Biochemist: Which surface does this antibody Fv cover on the UPF0291 protein YlaC from Lactococcus lactis subsp. lactis?

The target is: MAITNEQVERINELARKKKAEGLSEAELEEQALLRRAYLDSVKANFRSQVETIKVIDEKTGEDVTPDKLKEIQRKNGMRD

The starting design is: VH: QVQLQESGPGLVKPSETLSLTCTVSGFSVSNYLLHWVRQAPGKGLEWLGVIADEGGALYNTPFTSRLTISVDTSKNQFSLKLSSVTAADTAVYYCARFEVDDDHHWGQGTLVTVSS VL: EIVLTQSPDFQSVTPKEKVTITCRASQSVGSNLHWYQQKPDQSPKLLIKHASTLASGIPSRFSGSGSGTDFTLTINSLEAEDAATYYCQQSIQMQYTFGQGTKLEIK

This is the structural model for those sequences.
């Protein structure tokens, strides 16, 4: 699910309009939908970053990834 | 109008958990990326992490083992817990909204001192 | 991690002068570089977004330029109220980072 540059520009336009004069009921609904799509796109990006992060001790070669990251990675099937 | 305000104890003992809440108004926490940033006295700004919703948080790597950010949509709040604090965690803590939106919004900041 | 290095760390300046502050990124951030002003005991205030776009309500004496790794904040005619600490911040990677800050004082 990718958000387009046009959708990002529309998000910015609605934010400027809300600040200057407020939004109609339809524009508030549009803003909420676009915001959700943006957040979903960012969350998918977070998942990609978290799912592949390993912290390796340079001296020992051991995986010293924090337990919290390991737990997330296991939950998402990226680590045993 | 968009507002964010930090609240929580100003003094935390070493080894305990620092806990802060950000109360927001003028927008829904469920529709925005929400951040925590801190600034030690006389030092620069340090980004701590971001939350999109209950299942979507990302933390600055050195803090991953100690830091939890959570959201309570029913109260329109999000919070920070930092465990096992030391004097190095003494800072002004800011909550903030950084988005593709036109403006970035910061809370007023709250000083948390870690001291016996 | 993307490291942002500002120059100078400190500058004492005369009103009406042009002030230039630089920010160099350890790797390309495209135009995802923002500038903040922070006065003592206040939250940071956004000045410039996306390298060169003036934030709402910011005087036109402030401007920003650059892309990739090299960025500049310019104050074309310094006012007394511009004495503050200035930070750059990158948003190309969600583990956001800030420059170390540049403190401006008035002579």
């Amino acid at each position: 699910m990718a958000i387009t540059n046009e959708q990002v520009e529309r998000i910015n336009e609605l934010a400027r309009k809300k600040k200057a004069e407020g939004l109609s009921e339809a524009e508030l609904e549009e803003q909420a939908l676009l915001r959700r799509a943006y957040l979903d796109s960012v969350k998918a990006n977070f998942r990609s970053q978290v799912e592949t992060i390993k912290v390796i001790d340079e001296k020992t070669g051991e995986d010293v990834t924090p337990d919290k990251l390991k737990e997330i990675q296991r939950k998402n099937g990226m680590r045993d | 109008q968009v507002q964010l305000q930090e609240s929580g104890p100003g003094l935390v003992k070493p080894s305990e958990t620092l806990s802060l809440t950000c109360t927001v108004s003028g927008f829904s926490v469920s529709n925005y990326l929400l951040h925590w940033v801190r600034q030690a006295p006389g030092k620069g700004l340090e980004w701590l992490g971001v939350i999109a919703d209950e299942g979507g948080a990302l933390y600055n790597t050195p803090f991953t083992s100690r830091l939890t950010i959570s959201v309570d949509t029913s109260k329109n709040q999000f919070s920070l817990k930092l465990s096992s604090v030391t004097a190095a965690d003494t800072a002004v803590y800011y909550c903030a909204r950084f988005e593709v939106d036109d403006d970035h919004h910061w809370g007023q900041g709250t000083l948390v001192t870690v001291s016996s | 991690e993307i490291v942002l290095t500002q120059s100078p760390d400190f500058q004492s300046v005369t009103p009406k002068e042009k002030v230039t502050i630089t920010c160099r990124a350890s790797q390309s951030v495209g135009s995802n570089l923002h500038w903040y002003q922070q006065k003592p005991d206040q939250s940071p205030k956004l000045l410039i977004k996306h390298a060169s776009t003036l934030a709402s309500g910011i005087p036109s004496r402030f401007s920003g330029s650059g892309s990739g790794t090299d960025f500049t904040l310019t104050i074309n005619s310094l006012e007394a109220e511009d004495a503050a600490t200035y930070y750059c911040q990158q948003s190309i990677q969600m583990q956001y980072t800030f420059g170390q800050g540049t403190k401006l004082e008035i002579k």

Structural biologist: A largely helical one. All structures and binding changes here are computed, not measured. Numbering runs sequentially along each chain; antibody residues are marked heavy or light, and the rest are the target's.

Biochemist: Is the mutant with heavy Asn31→Glu, Tyr32→Asp, Leu33→Val and Asp53→Gln worse at binding than the starting parent?

Structural biologist: Yes, it is predicted to be worse. Neither has a reliable placement on YlaC, so contacts cannot say why.

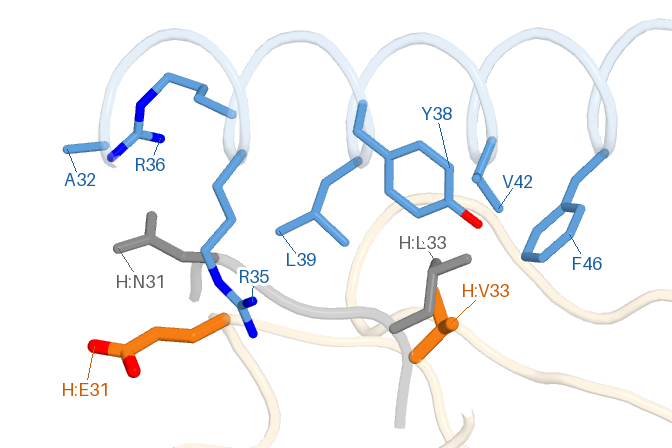
Heavy Leu33→Val and Asn31→Glu near target Arg36, Tyr38 and Leu39, with old side chains gray, new ones orange and target residues blue. Here and below, any dashes link polar atoms that lie close in one sampled model; the description keeps to bonds found in a majority of the models.

Biochemist: Does heavy Val100→Ile gain binding?

Structural biologist: No, predicted binding is about the same. The docking remains uncertain, and the parent stays.

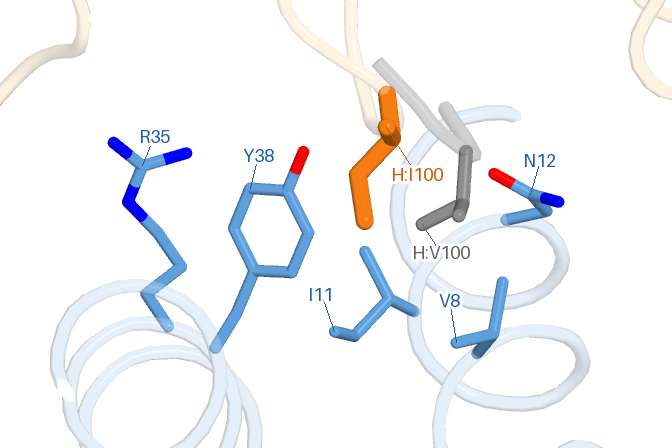
Heavy Val100→Ile with target Ile11 and Tyr38.

Biochemist: Evaluate heavy Tyr32→Phe and Val100→Leu with light Met94→Leu: better, worse or equivalent?

Structural biologist: A worse binder in the prediction, again with no dependable geometry to interpret. It is dropped.

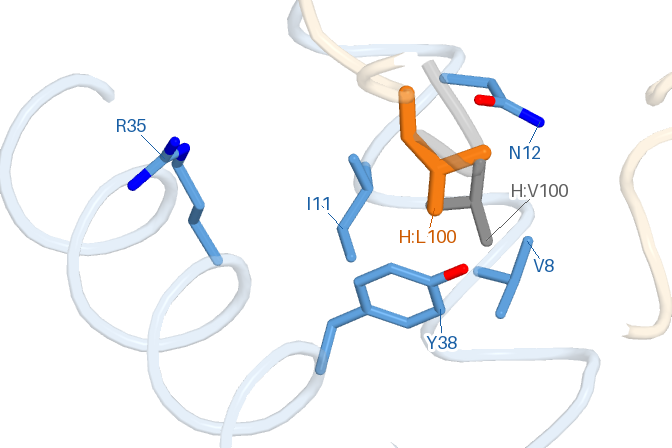
Heavy Val100→Leu with target Val8, Ile11 and Tyr38.

Biochemist: What's the effect of heavy Asn31→Gly, Leu58→Gly and Val100→Ile with light Gln95→Pro?

Structural biologist: Neutral, as computed. The binding mode is still unresolved, and the starting design remains the parent.

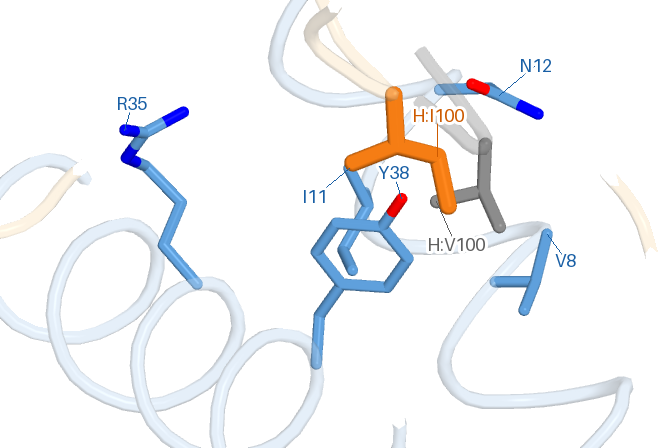
Heavy Val100→Ile with target Ile11, Arg35 and Tyr38.

Biochemist: Is heavy Val100→Leu alone an upgrade?

Structural biologist: Yes, a slight predicted upgrade, and it becomes the parent. The antibody now has a credible placement, with the leucine against target Ile11 and Tyr38. Leucine branches farther from the backbone than valine or isoleucine, which may help it reach this hydrophobic patch. The earlier loss with this leucine probably involves the accompanying replacements.

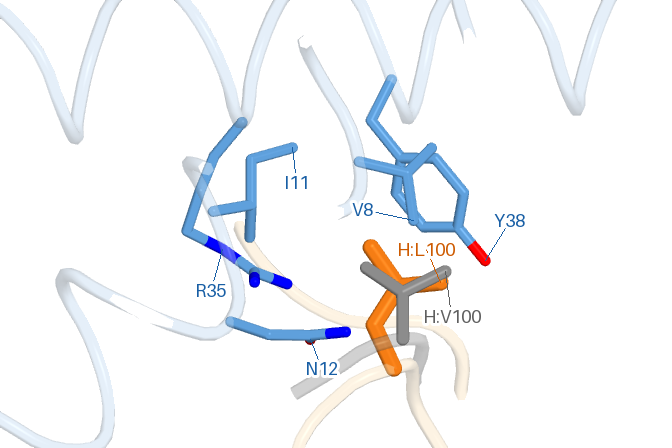
Heavy Val100→Leu with target Ile11 and Tyr38.

Biochemist: Does the mutant with heavy Gly56→Pro, Leu58→Gly and Glu99→Leu bind worse than this parent?

Structural biologist: No, it is predicted to bind better, and all three carry forward. Heavy Gly56 only grazes target Phe46, whereas proline rests against Phe46, Arg47 and Val50. Heavy position 58 gives up most of its contact with Phe46 and Gln49. Heavy position 99 trades a salt bridge to Arg35 for packing against Arg35 and Tyr38.

Meanwhile, heavy Asp102 picks up a salt bridge to Arg35 and heavy Glu54 one to Lys43, though heavy Asn31 loses a backbone hydrogen bond. Burying nonpolar surface while keeping Arg35 paired plausibly helps, but no single replacement can take the credit.

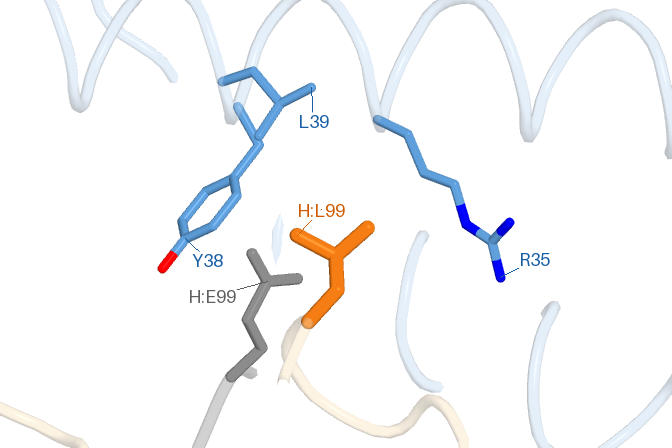
Heavy Glu99→Leu with target Arg35, Tyr38 and Leu39.

Biochemist: Should heavy Gly58→Lys and Leu99→Met with light Ser52→Thr and Thr53→Ser count as a gain of binding?

Structural biologist: Yes, a slight modelled gain, making this the parent. The lysine restores packing against target Phe46, presumably through its hydrocarbon stem, and methionine keeps leucine's partners. Light position 52 has no steady contact either way, and light 53 loses a faint touch on Arg16. The antibody also shifts, taking heavy Pro56 off target Val50, so the source of the gain is unclear.

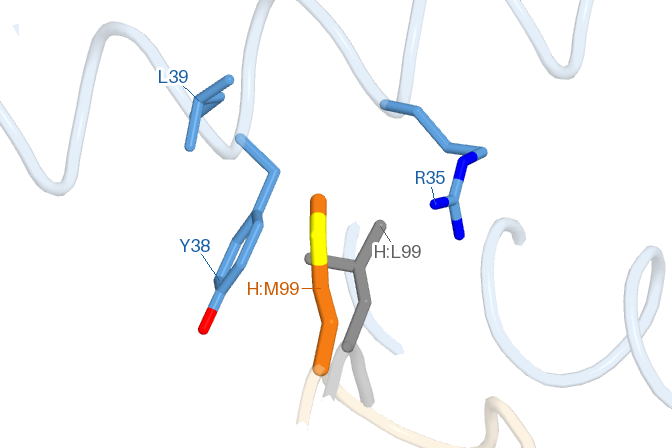
Heavy Leu99→Met with target Arg35 and Tyr38.

Biochemist: How do heavy Asn31→Gln, Val50→Ile, Asp53→Glu and Leu100→Ile rate: better, worse or equivalent?

Structural biologist: Equivalent by prediction, so the parent stays. Heavy position 31 loses its hydrogen bond to Arg36, and heavy 100 loses Ile11, while heavy 50 still meets Phe46. Heavy Glu53 retains salt bridges to Arg36 and Lys43 but approaches the like-charged Asp40. New contacts elsewhere, including a backbone hydrogen bond from heavy Gly55 to Arg47, may compensate.

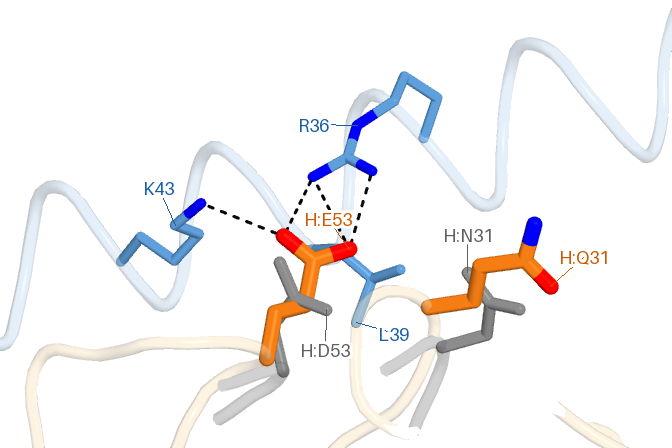
Heavy Asp53→Glu and Asn31→Gln with target Arg36, Leu39 and Lys43.

Biochemist: What does heavy Pro56→Ser do to binding?

Structural biologist: The predicted effect is negative, so proline stays. In this parent it lies against target Phe46, Arg47, Asn76 and Met78; serine keeps only Phe46. The antibody moves, and heavy Asp53 loses its bridge to Arg36. A small polar side chain seems to fill this site poorly.

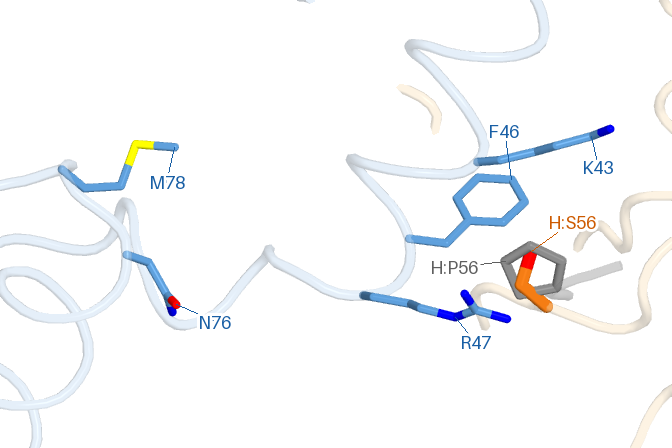
Heavy Pro56→Ser with target Phe46, Arg47, Asn76 and Met78.

Biochemist: Is heavy Pro56→Ser an upgrade when joined by heavy Ala57→Thr and light Gly30→Leu?

Structural biologist: No, a computed downgrade, and it is discarded. Serine now merely brushes Lys43 and Phe46, and the other two replacements make only glancing contacts. Salt bridges from heavy Asp53 to Arg36 and heavy Asp102 to Arg35 disappear. Apparently nothing makes up for the proline's packing.

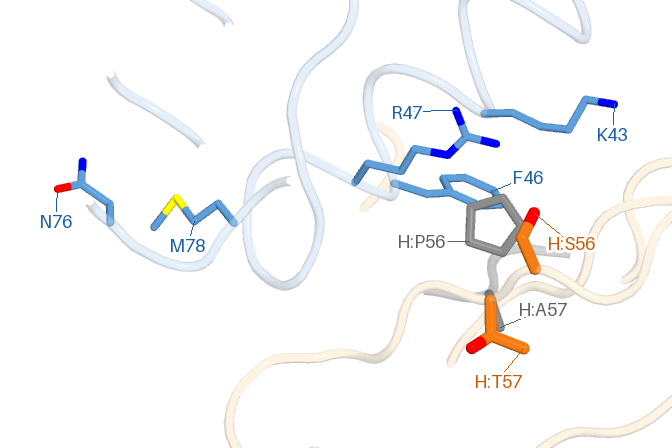
Heavy Pro56→Ser and Ala57→Thr with target Lys43, Phe46 and Arg47.

Biochemist: Is the heavy Asn31→Ser mutant worse at binding than the parent?

Structural biologist: No, it is predicted to be equivalent, and is not kept. The hydrogen bond to Arg36 gives way to marginal contact with Arg35 and Leu39. A new hydrogen bond from heavy Tyr32 to Arg35 may help offset that.

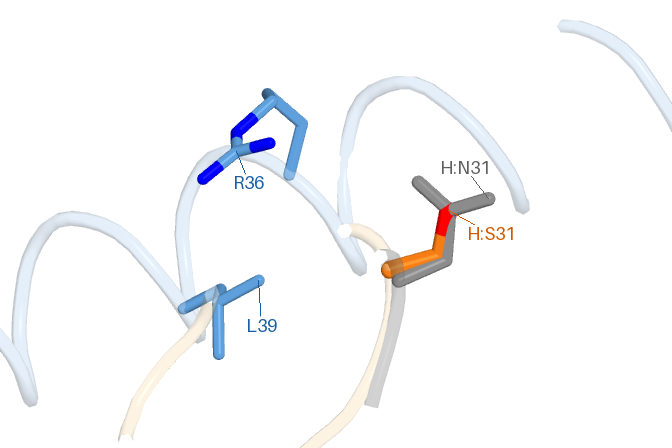
Heavy Asn31→Ser with target Arg36 and Leu39.

Biochemist: Do heavy Pro56→Leu and Lys58→Leu with light Asn32→Ser and Ser53→Thr gain binding?

Structural biologist: No, the modelled effect is neutral, and the parent stands. In a shifted arrangement, heavy Leu56 covers Lys43, Phe46 and Arg47, and heavy Leu58 meets Phe46 and Gln49. The light replacements hardly engage the target. Since leucine preserves packing that serine loses, nonpolar bulk at heavy 56 may matter more than the proline ring itself.

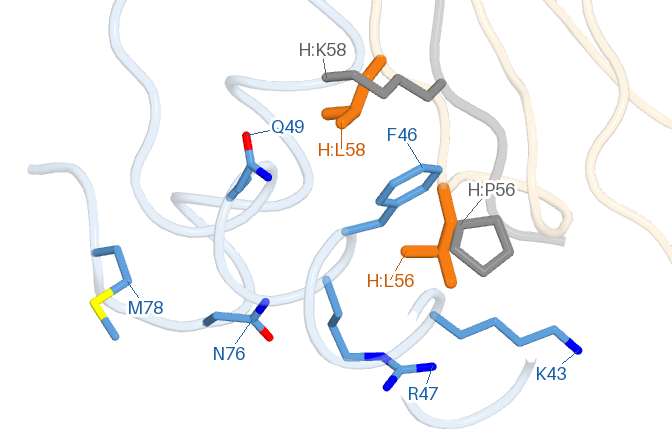
Heavy Pro56→Leu and Lys58→Leu with target Phe46, Arg47 and Gln49.

Biochemist: Evaluate heavy Asp101→His: better binder, worse binder or equivalent?

Structural biologist: A better binder by prediction, and the new parent. Aspartate contacts target Asn12, with a backbone hydrogen bond, and forms a salt bridge with Arg16. Histidine gives up that bridge but hydrogen-bonds to Asn12 and lies against both Asn12 and Ala15. Light Leu54 also gains a backbone hydrogen bond to Lys19. A polar ring may suit this helix better than a negative charge.

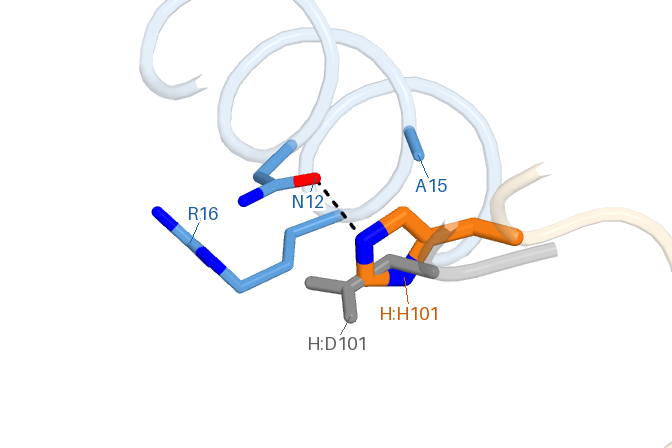
Heavy Asp101→His with target Asn12, Ala15 and Arg16.

Biochemist: What's the effect of heavy Ala57→Thr, Leu100→Pro and His101→Asp with light Gly30→Leu?

Structural biologist: Negative, as modelled, so none is kept. The antibody shifts, and heavy position 101 leaves Asn12 and Ala15 for Ile11 and a salt bridge with Arg35. Heavy Pro100 keeps Ile11 and Tyr38 but loses Arg35. Heavy Thr57 gains a backbone hydrogen bond to Gln49 as heavy Lys58 loses its bond there, and light Leu30 just skims Asn5. Losing histidine likely contributes.

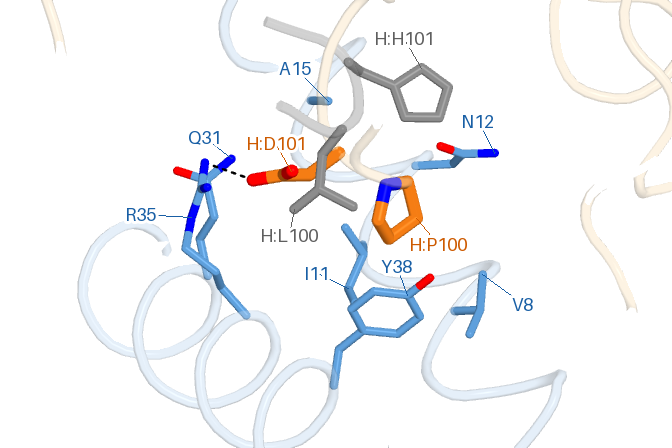
Heavy His101→Asp and Leu100→Pro with target Ile11, Asn12, Ala15 and Arg35.

Biochemist: Are heavy Leu100→Ile and His101→Asp with light Ser53→Thr and Ile92→Leu an upgrade?

Structural biologist: No, a predicted downgrade, leaving the parent in place. Heavy Asp101 again pairs with Arg35, while heavy Asp102 loses that bridge, perhaps through competition. Heavy Ile100 keeps Tyr38 but exchanges Ile11 and Arg35 for Val8. Both light-chain hydrogen bonds to Lys19 vanish, and light 92 makes no steady contact either way. These losses cannot be weighed separately.

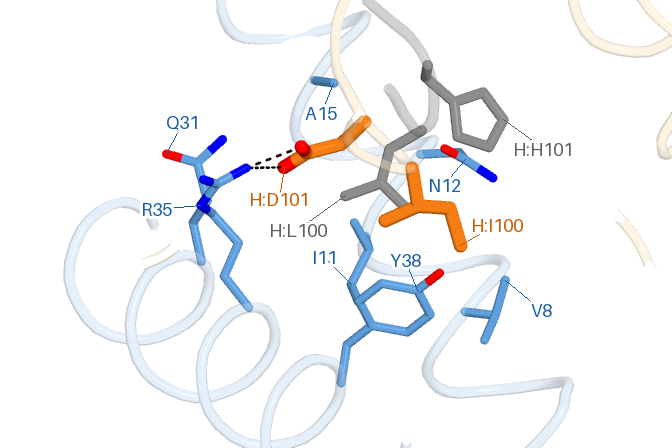
Heavy His101→Asp and Leu100→Ile with target Val8, Asn12, Arg35 and Tyr38.

Biochemist: Which design is best overall?

Structural biologist: The one carrying heavy Gly56→Pro, Leu58→Lys, Glu99→Met, Val100→Leu and Asp101→His, plus light Ser52→Thr and Thr53→Ser. It is predicted to bind far better than the start, with moderate confidence in its interface.

Its sequence is: VH: QVQLQESGPGLVKPSETLSLTCTVSGFSVSNYLLHWVRQAPGKGLEWLGVIADEGPAKYNTPFTSRLTISVDTSKNQFSLKLSSVTAADTAVYYCARFMLHDDHHWGQGTLVTVSS VL: EIVLTQSPDFQSVTPKEKVTITCRASQSVGSNLHWYQQKPDQSPKLLIKHATSLASGIPSRFSGSGSGTDFTLTINSLEAEDAATYYCQQSIQMQYTFGQGTKLEIK

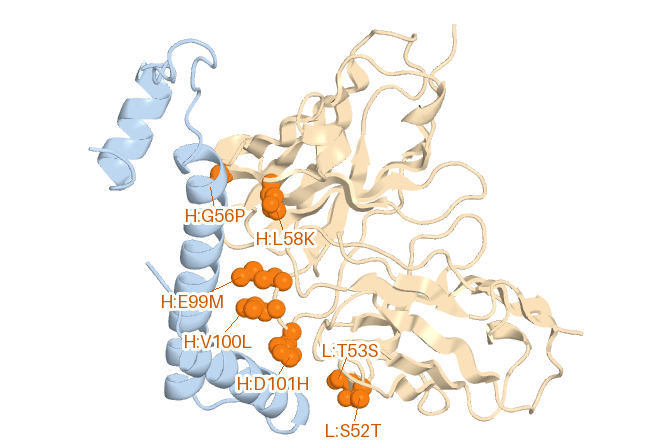
The final complex, with the target pale blue, the antibody pale orange and side chains that differ from the start as orange spheres.

Biochemist: So what does this target want from a binder?

Structural biologist: The predictions favor nonpolar cover on two patches. Heavy Leu33, Met99 and Leu100 gather around target Tyr38, with heavy Leu100 reaching Ile11. Heavy Val50, Ala52, Pro56 and Lys58 join light Met94 around Phe46.

They also favor acidic or hydrogen-bonding partners nearby: heavy Asp53 for Arg36 and Lys43, heavy Asp102 for Arg35, heavy His101 for Asn12, and light Ser53 for Lys19. Single replacements best support leucine at heavy 100, histidine at heavy 101 and proline at heavy 56, while heavy 31 tolerates serine. The predictions argue against serine at heavy 56, and against aspartate at heavy 101 even when it makes a salt bridge.